The surface this nanobody covers on uridine kinase from Tumebacillus consists of one face of a helix and the neighbouring strand, with a loop alongside.

Target sequence: MIFKLMHRVLLDKLNTQSRVLIGLDGFSGSGKTTLVDTLRTELALYNLPLTVVHLDDLITERSKRYNSGFDEWHEHYHLQWDAARIAETLFQSWARGDHQLPLDVYDSATGTVSLQPLEVPPNGILLVEGVFLQRAEWRDFYDFLLYLDCPRSTRFQRVSTRGHQDPNDPARLAVYERRYWAAEDHYLQTVQPLQRADLVLDSK

Starting nanobody: EVQLVESGGGLVQTGDSLRLSCAASGSISGAPFMAWFRQAPGKQRELVARVYDDGSPTYADFAKVRFTISRDTAKQTVYLQMSSLRPEDTAVYYCAVDNRYHMYWGQGTQVTVSS

Co-folded model of the target and the binder:
């Protein structure tokens, strides 16, 4: 289904350029993982090379994004990702045709970031999925951008279930309000991602 | 540099069962899923089933009742148990694994179901 919605744009771009960049934007718990898996299997039917990069793999070390002296929403929006560095290592590198993307990859087991070059084919599709994808440093690189729209309460219930956490815990709710949801509100107000996306999908 | 080797295909009769196996020879630690696809002569390749790293499966509609996908994480191996086979199940069956960035494919194993 999703490939049909993208079909005309994808075919037109691939007729005229060797590389296509697709963004899948949406907040945590919106169903992006399921959509990525669907795209992997649908694009495999057409023998189109697909590389997927998950922005959660490219976050900064904890010391840069916690106890910074800034408000927690600022840490989550501005300090969680080094947007200028990612523009260089992922977006600009892909756009100029590099065969390796020099990604700074976060290892959750060790808490460290290290350079892990990603080999990519000379042609095909790069899919970048994550939150806050339409920030100014990145927005102009996408050939096609999807936004996966899902109500906050639904997303919160999903992430709570996945983490085996009480969705009604007041301390947890307070963290979400000041850190994650405040960052989401900032993104929605300043970037207006639903208005900018080429396609908005409801994931309920 | 993941390599996948399928086995267990062959010629069987309508109503028979087969178990396909696929072993990965490189690291697939962190891979979200392993999968089976099939391609019948003159047709497009189609998904049969996926199994995620937590063991949960998804199936194509034609496979829901008759096929079971499973994995052995220690052996880096995925299985497809096929029962009540029909002539329309005749195809090359391909194993696939996603290493988070790319999908890798096996060479395929032929399954032929005679009347």
């Amino acid at each position: 289904m999703i490939f049909k919605l993208m079909h005309r744009v994808l075919l037109d771009k691939l007729n005229t350029q060797s590389r296509v960049l697709i963004g899948l934007d949406g907040f945590s718990g919106s169903g992006k993982t399921t959509l990525v898996d669907t795209l992997r299997t649908e694009l495999a039917l057409y023998n189109l090379p697909l590389t997927v990069v998950h922005l959660d793999d490219l976050i900064t070390e904890r010391s840069k994004r916690y106890n910074s002296g800034f408000d927690e929403w600022h840490e989550h929006y501005h300090l969680q990702w080094d947007a200028a560095r990612i523009a260089e290592t992922l977006f600009q590198s892909w756009a100029r045709g590099d065969h390796q993307l020099p990604l700074d990859v976060y290892d959750s087991a060790t808490g460290t970031v290290s350079l892990q070059p990603l080999e990519v084919p000379p042609n095909g599709i790069l899919l970048v999925e994550g939150v806050f994808l339409q920030r100014a440093e990145w927005r102009d690189f996408y050939d096609f951008l999807l936004y996966l729209d899902c109500p906050r309460s639904t997303r919160f219930q999903r992430v709570s279930t996945r983490g085996h956490q009480d969705p009604n815990d007041p301390a947890r709710l307070a963290v979400y309000e000041r850190r994650y949801w405040a960052a989401e509100d900032h993104y929605l107000q300043t970037v207006q991602p639903l208005q900018r996306a080429d396609l908005v999908l409801d994931s309920k | 540099e993941v390599q996948l080797v399928e086995s267990g295909g062959g010629l069987v009769q309508t109503g028979d069962s087969l178990r396909l196996s696929c072993a990965a020879s490189g690291s697939i630690s962190g891979a979200p899923f392993m999968a089976w696809f099939r391609q019948a002569p003159g047709k497009q390749r189609e998904l049969v089933a996926r199994v995620y790293d937590d063991g949960s499966p998804t199936y194509a509609d034609f496979a829901k009742v008759r096929f079971t996908i499973s994995r052995d994480t220690a052996k880096q191996t995925v299985y497809l148990q096929m029962s009540s086979l029909r002539p329309e199940d005749t195809a090359v069956y391909y194993c696939a694994v996603d290493n988070r960035y790319h999908m890798y494919w096996g060479q395929g194993t032929q399954v032929t179901v005679s009347s």

Residues are numbered sequentially along each chain, without an antibody numbering scheme. All structures here are computed, and so is every verdict on whether a change strengthens, weakens or maintains binding.

At the start, the binder's CDR1, CDR2 and framework lie against the helix, around target Asp37, Arg40, Thr41 and Ala44. CDR3 reaches from Arg40 to the strand bearing target Thr51, Val52 and His54. Replacements always refer to the binder, and the starting nanobody is the first working design.

The first candidate combines R100G and Y101H in CDR3. Arg100 forms a salt bridge with target Asp57, packs on His54 and hydrogen-bonds to Arg40 through its backbone. Tyr101 pairs backbones with target Val52 and rests on Leu118. The candidate ranks lower. It has no reliable modelled pose, so new contacts cannot be read, although losing the salt bridge may contribute.

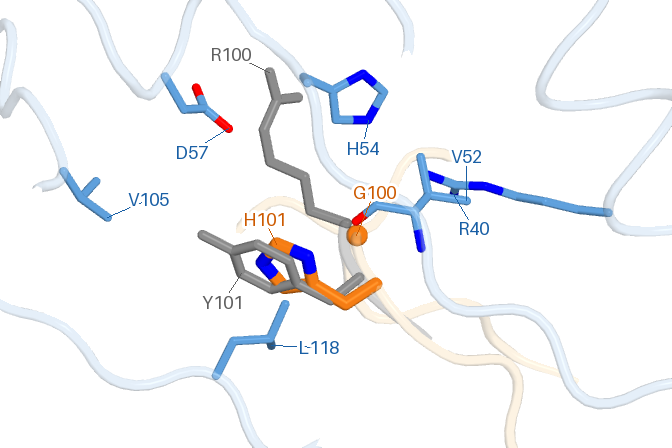
R100G and Y101H near target Arg40, Val52, Asp57 and Leu118, with old side chains gray, new ones orange and target residues blue. Throughout, dashed lines are the polar contacts of just the one model drawn; the text counts only contacts that most of the models share.

Next come P32D and F33L in CDR1. Pro32 has no steady contact, while Phe33 lies against target Asp37 and Arg40. The pair is predicted to be deleterious, and its placement is uncertain. Aspartate may loosen the loop or bring an unwelcome charge near target Asp37.

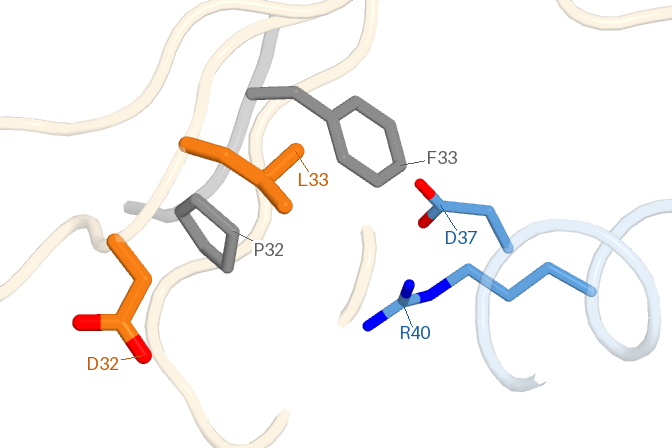
P32D and F33L beside target Asp37 and Arg40.

F33V and R100Y alter the ring on target Asp37 and Arg40 and the arginine paired with Asp57. This candidate comes out behind in the prediction, with no dependable pose. Valine has a shorter reach and tyrosine has no positive charge, and either could matter.

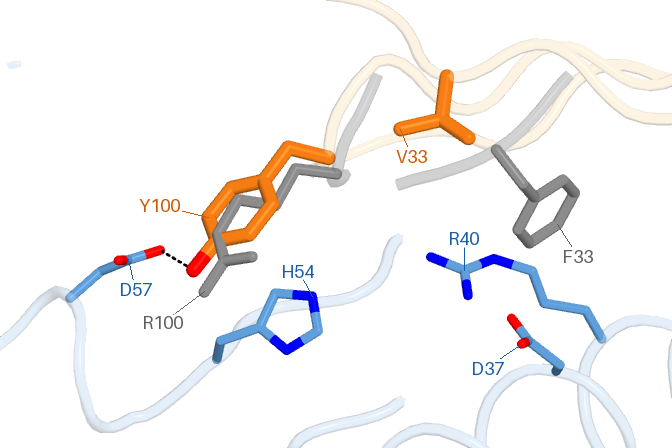
F33V and R100Y with target Asp37, Arg40, His54 and Asp57.

D54E changes a CDR2 residue with no steady contact, and Y101H changes the tyrosine on target Val52 and Leu118. Together they are predicted to be beneficial, giving a new working design. Glu54 stays clear of the target. His101 keeps both of the tyrosine's contacts and adds a hydrogen bond to the backbone of Val52. That bond is a plausible source of the gain, though D54E may share the credit.

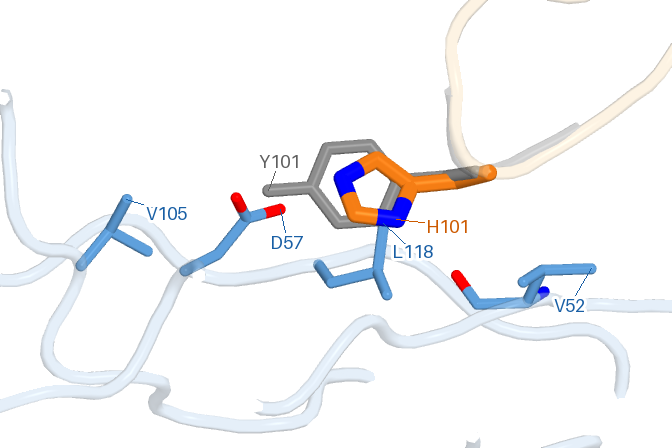
Y101H beside target Val52, Asp57, Val105 and Leu118.

On this background, P32D and F33L are tried again. Pro32 now grazes target Arg40, and Phe33 packs on Asp37. The pair is expected to hurt badly, and no convincing complex emerges. The changes in CDR2 and CDR3 apparently do nothing to accommodate it.

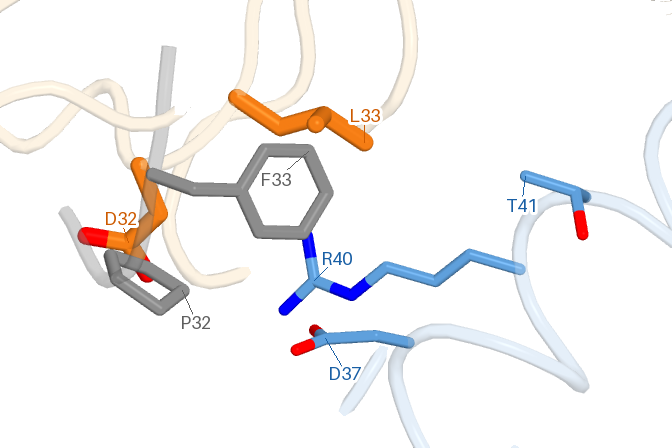
P32D and F33L near target Asp37, Arg40 and Thr41.

The next candidate joins F33L with R100G. Phe33 contacts target Asp37, while Arg100 engages Arg40, His54 and Asp57. It ranks far lower and cannot be placed with confidence. In this setting, trimming both side chains may remove too much support at once.

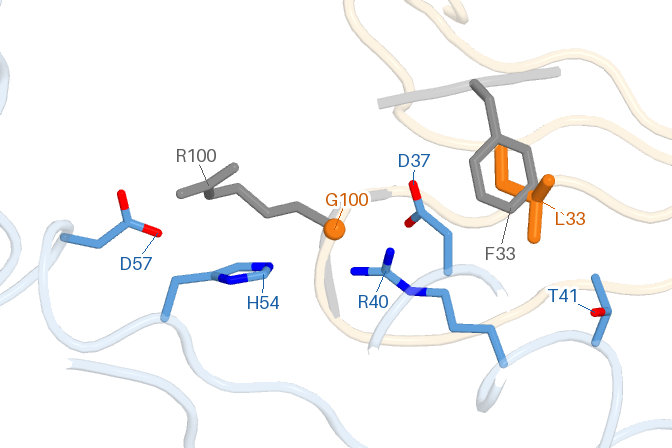
F33L and R100G with target Asp37, Arg40, His54 and Asp57.

A31G removes a CDR1 methyl group with no steady contact, and Y52N replaces a CDR2 tyrosine that packs on and hydrogen-bonds to target Asp37. The prediction puts this candidate ahead, and it becomes the working design. Neither new residue holds a steady contact. Binder Arg50 gains a hydrogen bond to target Thr41, while binder Arg45 loses its packing on target Leu45. A smaller side chain or a more flexible loop may let the binder settle differently on the helix.

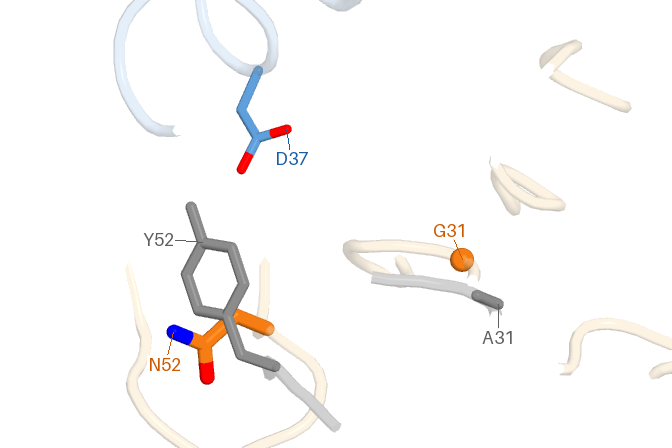
A31G and Y52N with target Asp37.

Now consider P32L with R50I. Pro32 has come to rest on target Asp37 and Arg40. Arg50, in CDR2, packs on target Asp37 and Thr41, bonding to the backbone of the first and also to the second. The pair is predicted to be strongly deleterious, with no trustworthy pose. Isoleucine's side chain cannot donate these hydrogen bonds, and leucine may reshape CDR1.

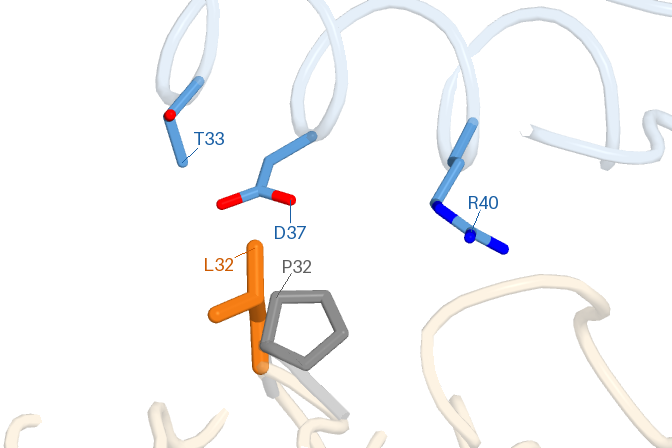
P32L beside target Thr33, Asp37 and Arg40.

D98Y and H101Q act on the aspartate that forms a salt bridge with target Arg40 and the histidine on Val52 and Leu118. This candidate falls far behind in the prediction, and its position is unresolved. Tyrosine cannot supply the countercharge, and flexible glutamine may fit the strand less well than a ring.

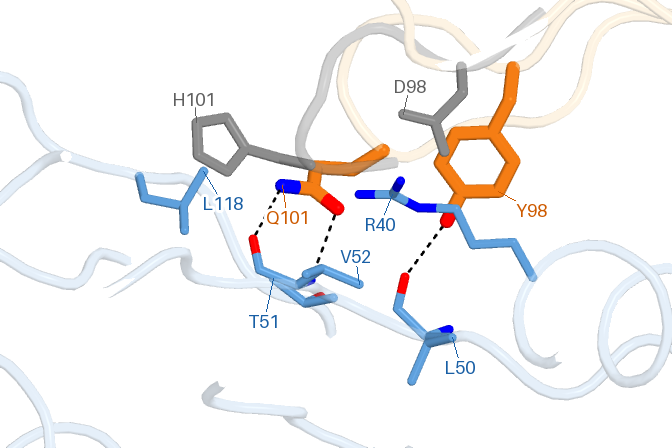
D98Y and H101Q near target Arg40, Thr51, Val52 and Leu118.

R50D and R100I replace two arginines, one gripping target Asp37 and Thr41, the other reaching Arg40, His54 and Asp57. They are expected to hurt greatly, and no firm pose is found. Aspartate at binder position 50 would probably be repelled by target Asp37.

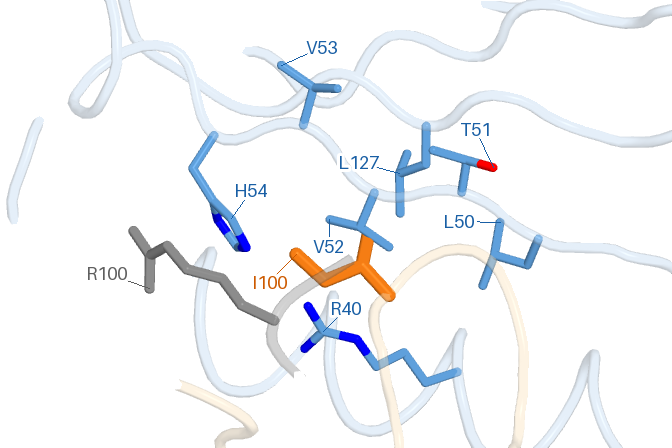
R100I laid onto the earlier design's pose, near target Arg40, Val52 and His54.

F33W enlarges the ring that now covers target Asp37, Arg40 and Thr41, while D98I replaces the acidic partner of Arg40. The candidate ranks much lower. Trp33 only brushes Asp37, and Ile98 packs on Arg40 without a salt bridge. Elsewhere, binder Pro32 leaves target Arg40, binder Phe37 leaves target Leu45, and binder Arg50 loses its bond to the Asp37 backbone. Extra bulk, lost charge pairing or both seem to unseat the binder from the helix.

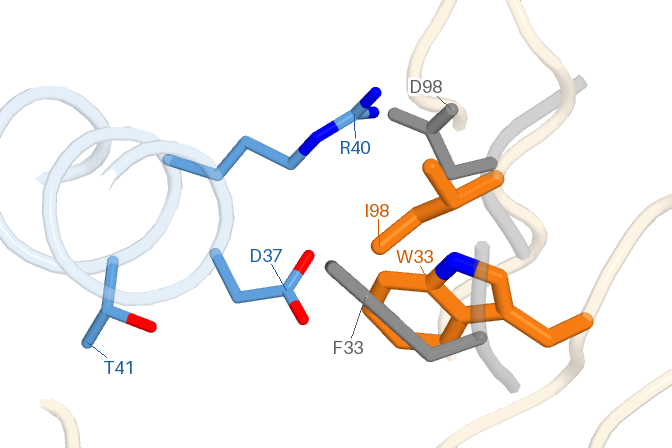
F33W and D98I with target Asp37, Arg40 and Thr41.

With F33Q and R100M, the replacements fall on that same ring and on the arginine bridging to target Asp57. A strongly deleterious effect is predicted, without a reliable pose. Polar glutamine may be a poor substitute for a nonpolar packing surface, though methionine's part cannot be separated out.

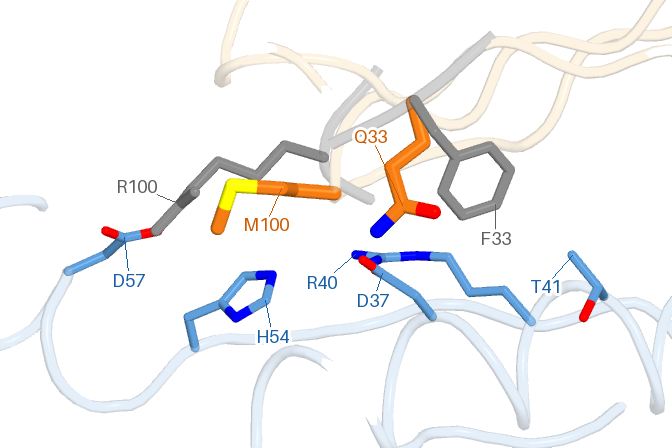
F33Q and R100M laid onto the earlier design's pose, near target Asp37, Arg40 and Asp57.

D98E and R100Q change the residues that form salt bridges with target Arg40 and Asp57, respectively. The prediction leaves this candidate well behind, with its docking uncertain. Glutamate keeps the charge but adds a carbon, so geometry may matter at position 98, unless Gln100 is responsible.

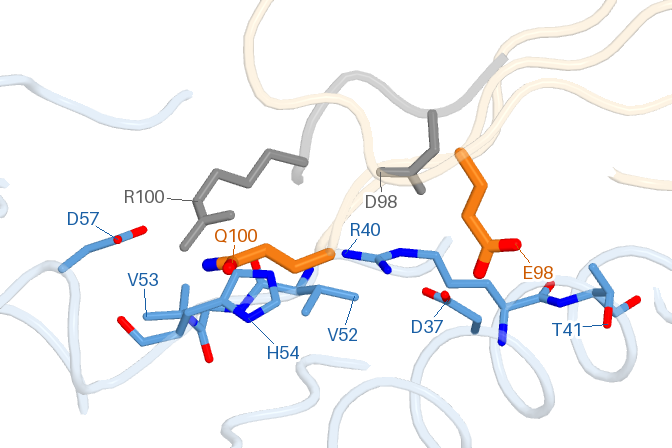
D98E and R100Q laid onto the earlier design's pose, near target Arg40, His54 and Asp57.

Further along CDR3 are H102L and M103D. His102 hydrogen-bonds to target Thr51 and the Glu119 backbone and packs on Thr51 and Leu118, while Met103 lies on Arg40. The pair ranks far lower and lacks a credible pose. Leucine gives up side-chain hydrogen bonding, and aspartate, despite its complementary charge, may not replace methionine's packing.

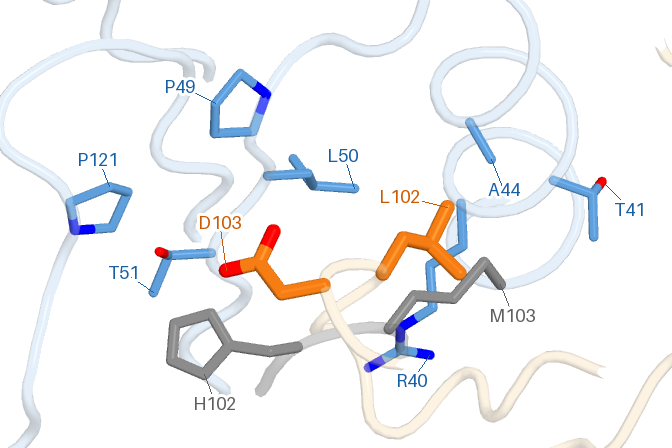
H102L and M103D laid onto the earlier design's pose, near target Arg40, Ala44 and Thr51.

P32Q and R50L revisit the proline on target Asp37 and Arg40 and the arginine bonded to Asp37 and Thr41. They are expected to hurt. Gln32 makes only glancing contact with target Thr33 and Asp37, and Leu50 with Thr41. The lost packing and hydrogen bonds probably explain the decline.

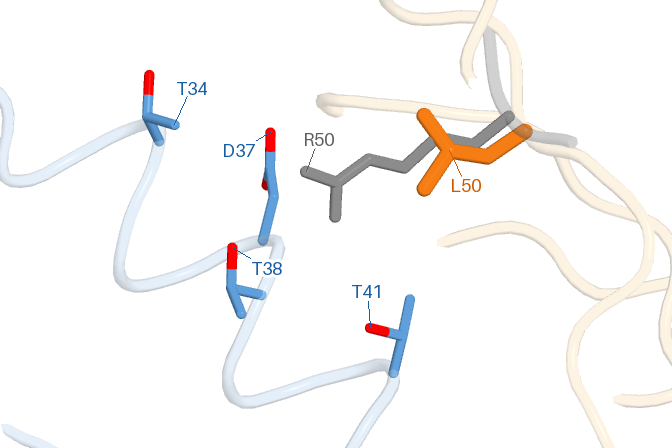
R50L beside target Thr34, Asp37, Thr38 and Thr41.

F33K and R50K put lysine in place of two residues that both contact target Asp37 and Thr41. The candidate comes out far behind in the prediction, with no settled pose. Lysine keeps arginine's charge but lacks its broad, flat hydrogen-bonding group, and a charge at position 33 may clash with target Arg40.

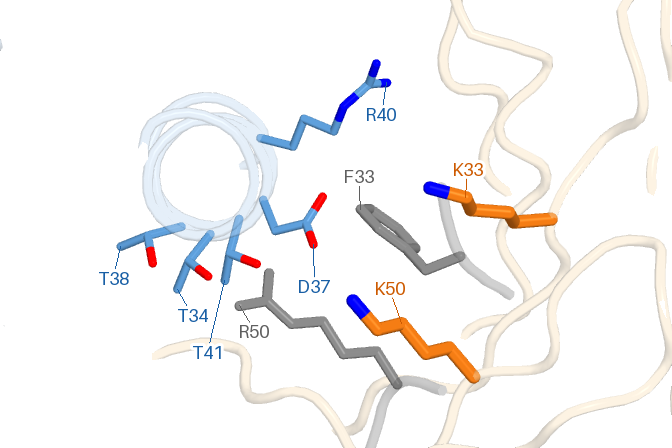
F33K and R50K with target Asp37, Arg40 and Thr41.

F33L and R100G return, now alongside Gly31 and Asn52. Here Phe33 covers target Asp37, Arg40 and Thr41, and Arg100 engages Arg40, His54 and Asp57. The pair is predicted to be beneficial and is carried into the working design. Leu33 still packs on Asp37 and Arg40. Gly100 keeps the backbone bond to Arg40 but gives up His54 and Asp57. Binder Leu47 gains contact with target Thr41, and binder Arg50 with target Thr38.

The same pair ranked far lower before A31G and Y52N, so its effect depends on the background. Those replacements may allow a seating on the helix that suits smaller side chains, although the contacts do not fully explain the reversal.

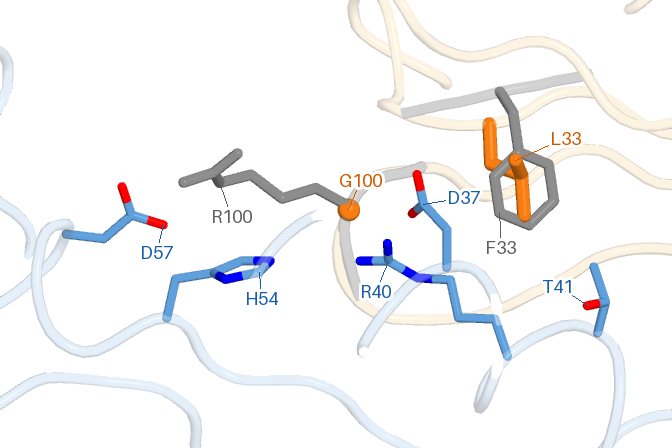
F33L and R100G near target Asp37, Arg40, Thr41, His54 and Asp57.

This is the best design overall, carrying A31G, F33L, Y52N, D54E, R100G and Y101H. It ranks far above the start, and its interface is predicted with confidence.

Final nanobody: EVQLVESGGGLVQTGDSLRLSCAASGSISGGPLMAWFRQAPGKQRELVARVNDEGSPTYADFAKVRFTISRDTAKQTVYLQMSSLRPEDTAVYYCAVDNGHHMYWGQGTQVTVSS

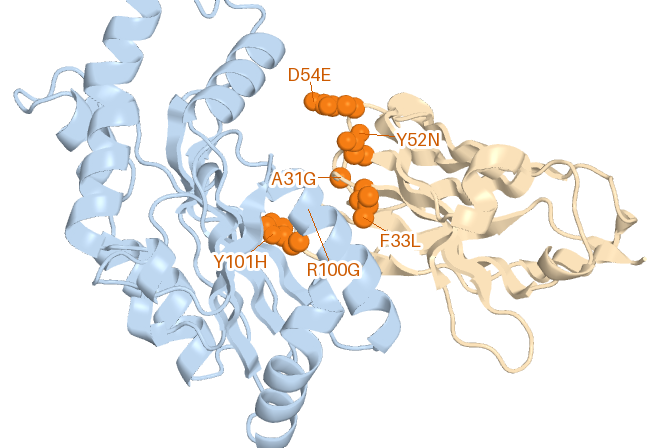
The whole final complex, with the target pale blue, the binder pale orange and side chains that differ from the start as orange spheres.

The predictions favor a binder that holds both helix and strand, though paired replacements leave individual contributions uncertain. On the helix, they favor arginine at binder position 50 to hydrogen-bond with target Asp37, Thr38 and Thr41. Target Arg40 is best met by aspartate at binder position 98, with nonpolar packing from Pro32, Met103 and leucine or phenylalanine at 33. The binder's framework residues Phe37, Leu47 and Trp105 together cover target Thr41, Ala44 and Leu45.

On the strand, the predictions favor histidines at binder positions 101 and 102, which bond to target Val52 and Thr51 and pack on Leu118. Position 100 contributes a backbone bond to target Arg40, and its salt bridge to Asp57 is dispensable in the final setting, with glycine there, Gly31, Leu33 and Asn52.

They argue against replacing binder Pro32, Arg50 or Asp98, against tryptophan or a polar side chain at position 33, and against assuming that a pair of replacements behaves alike in every background.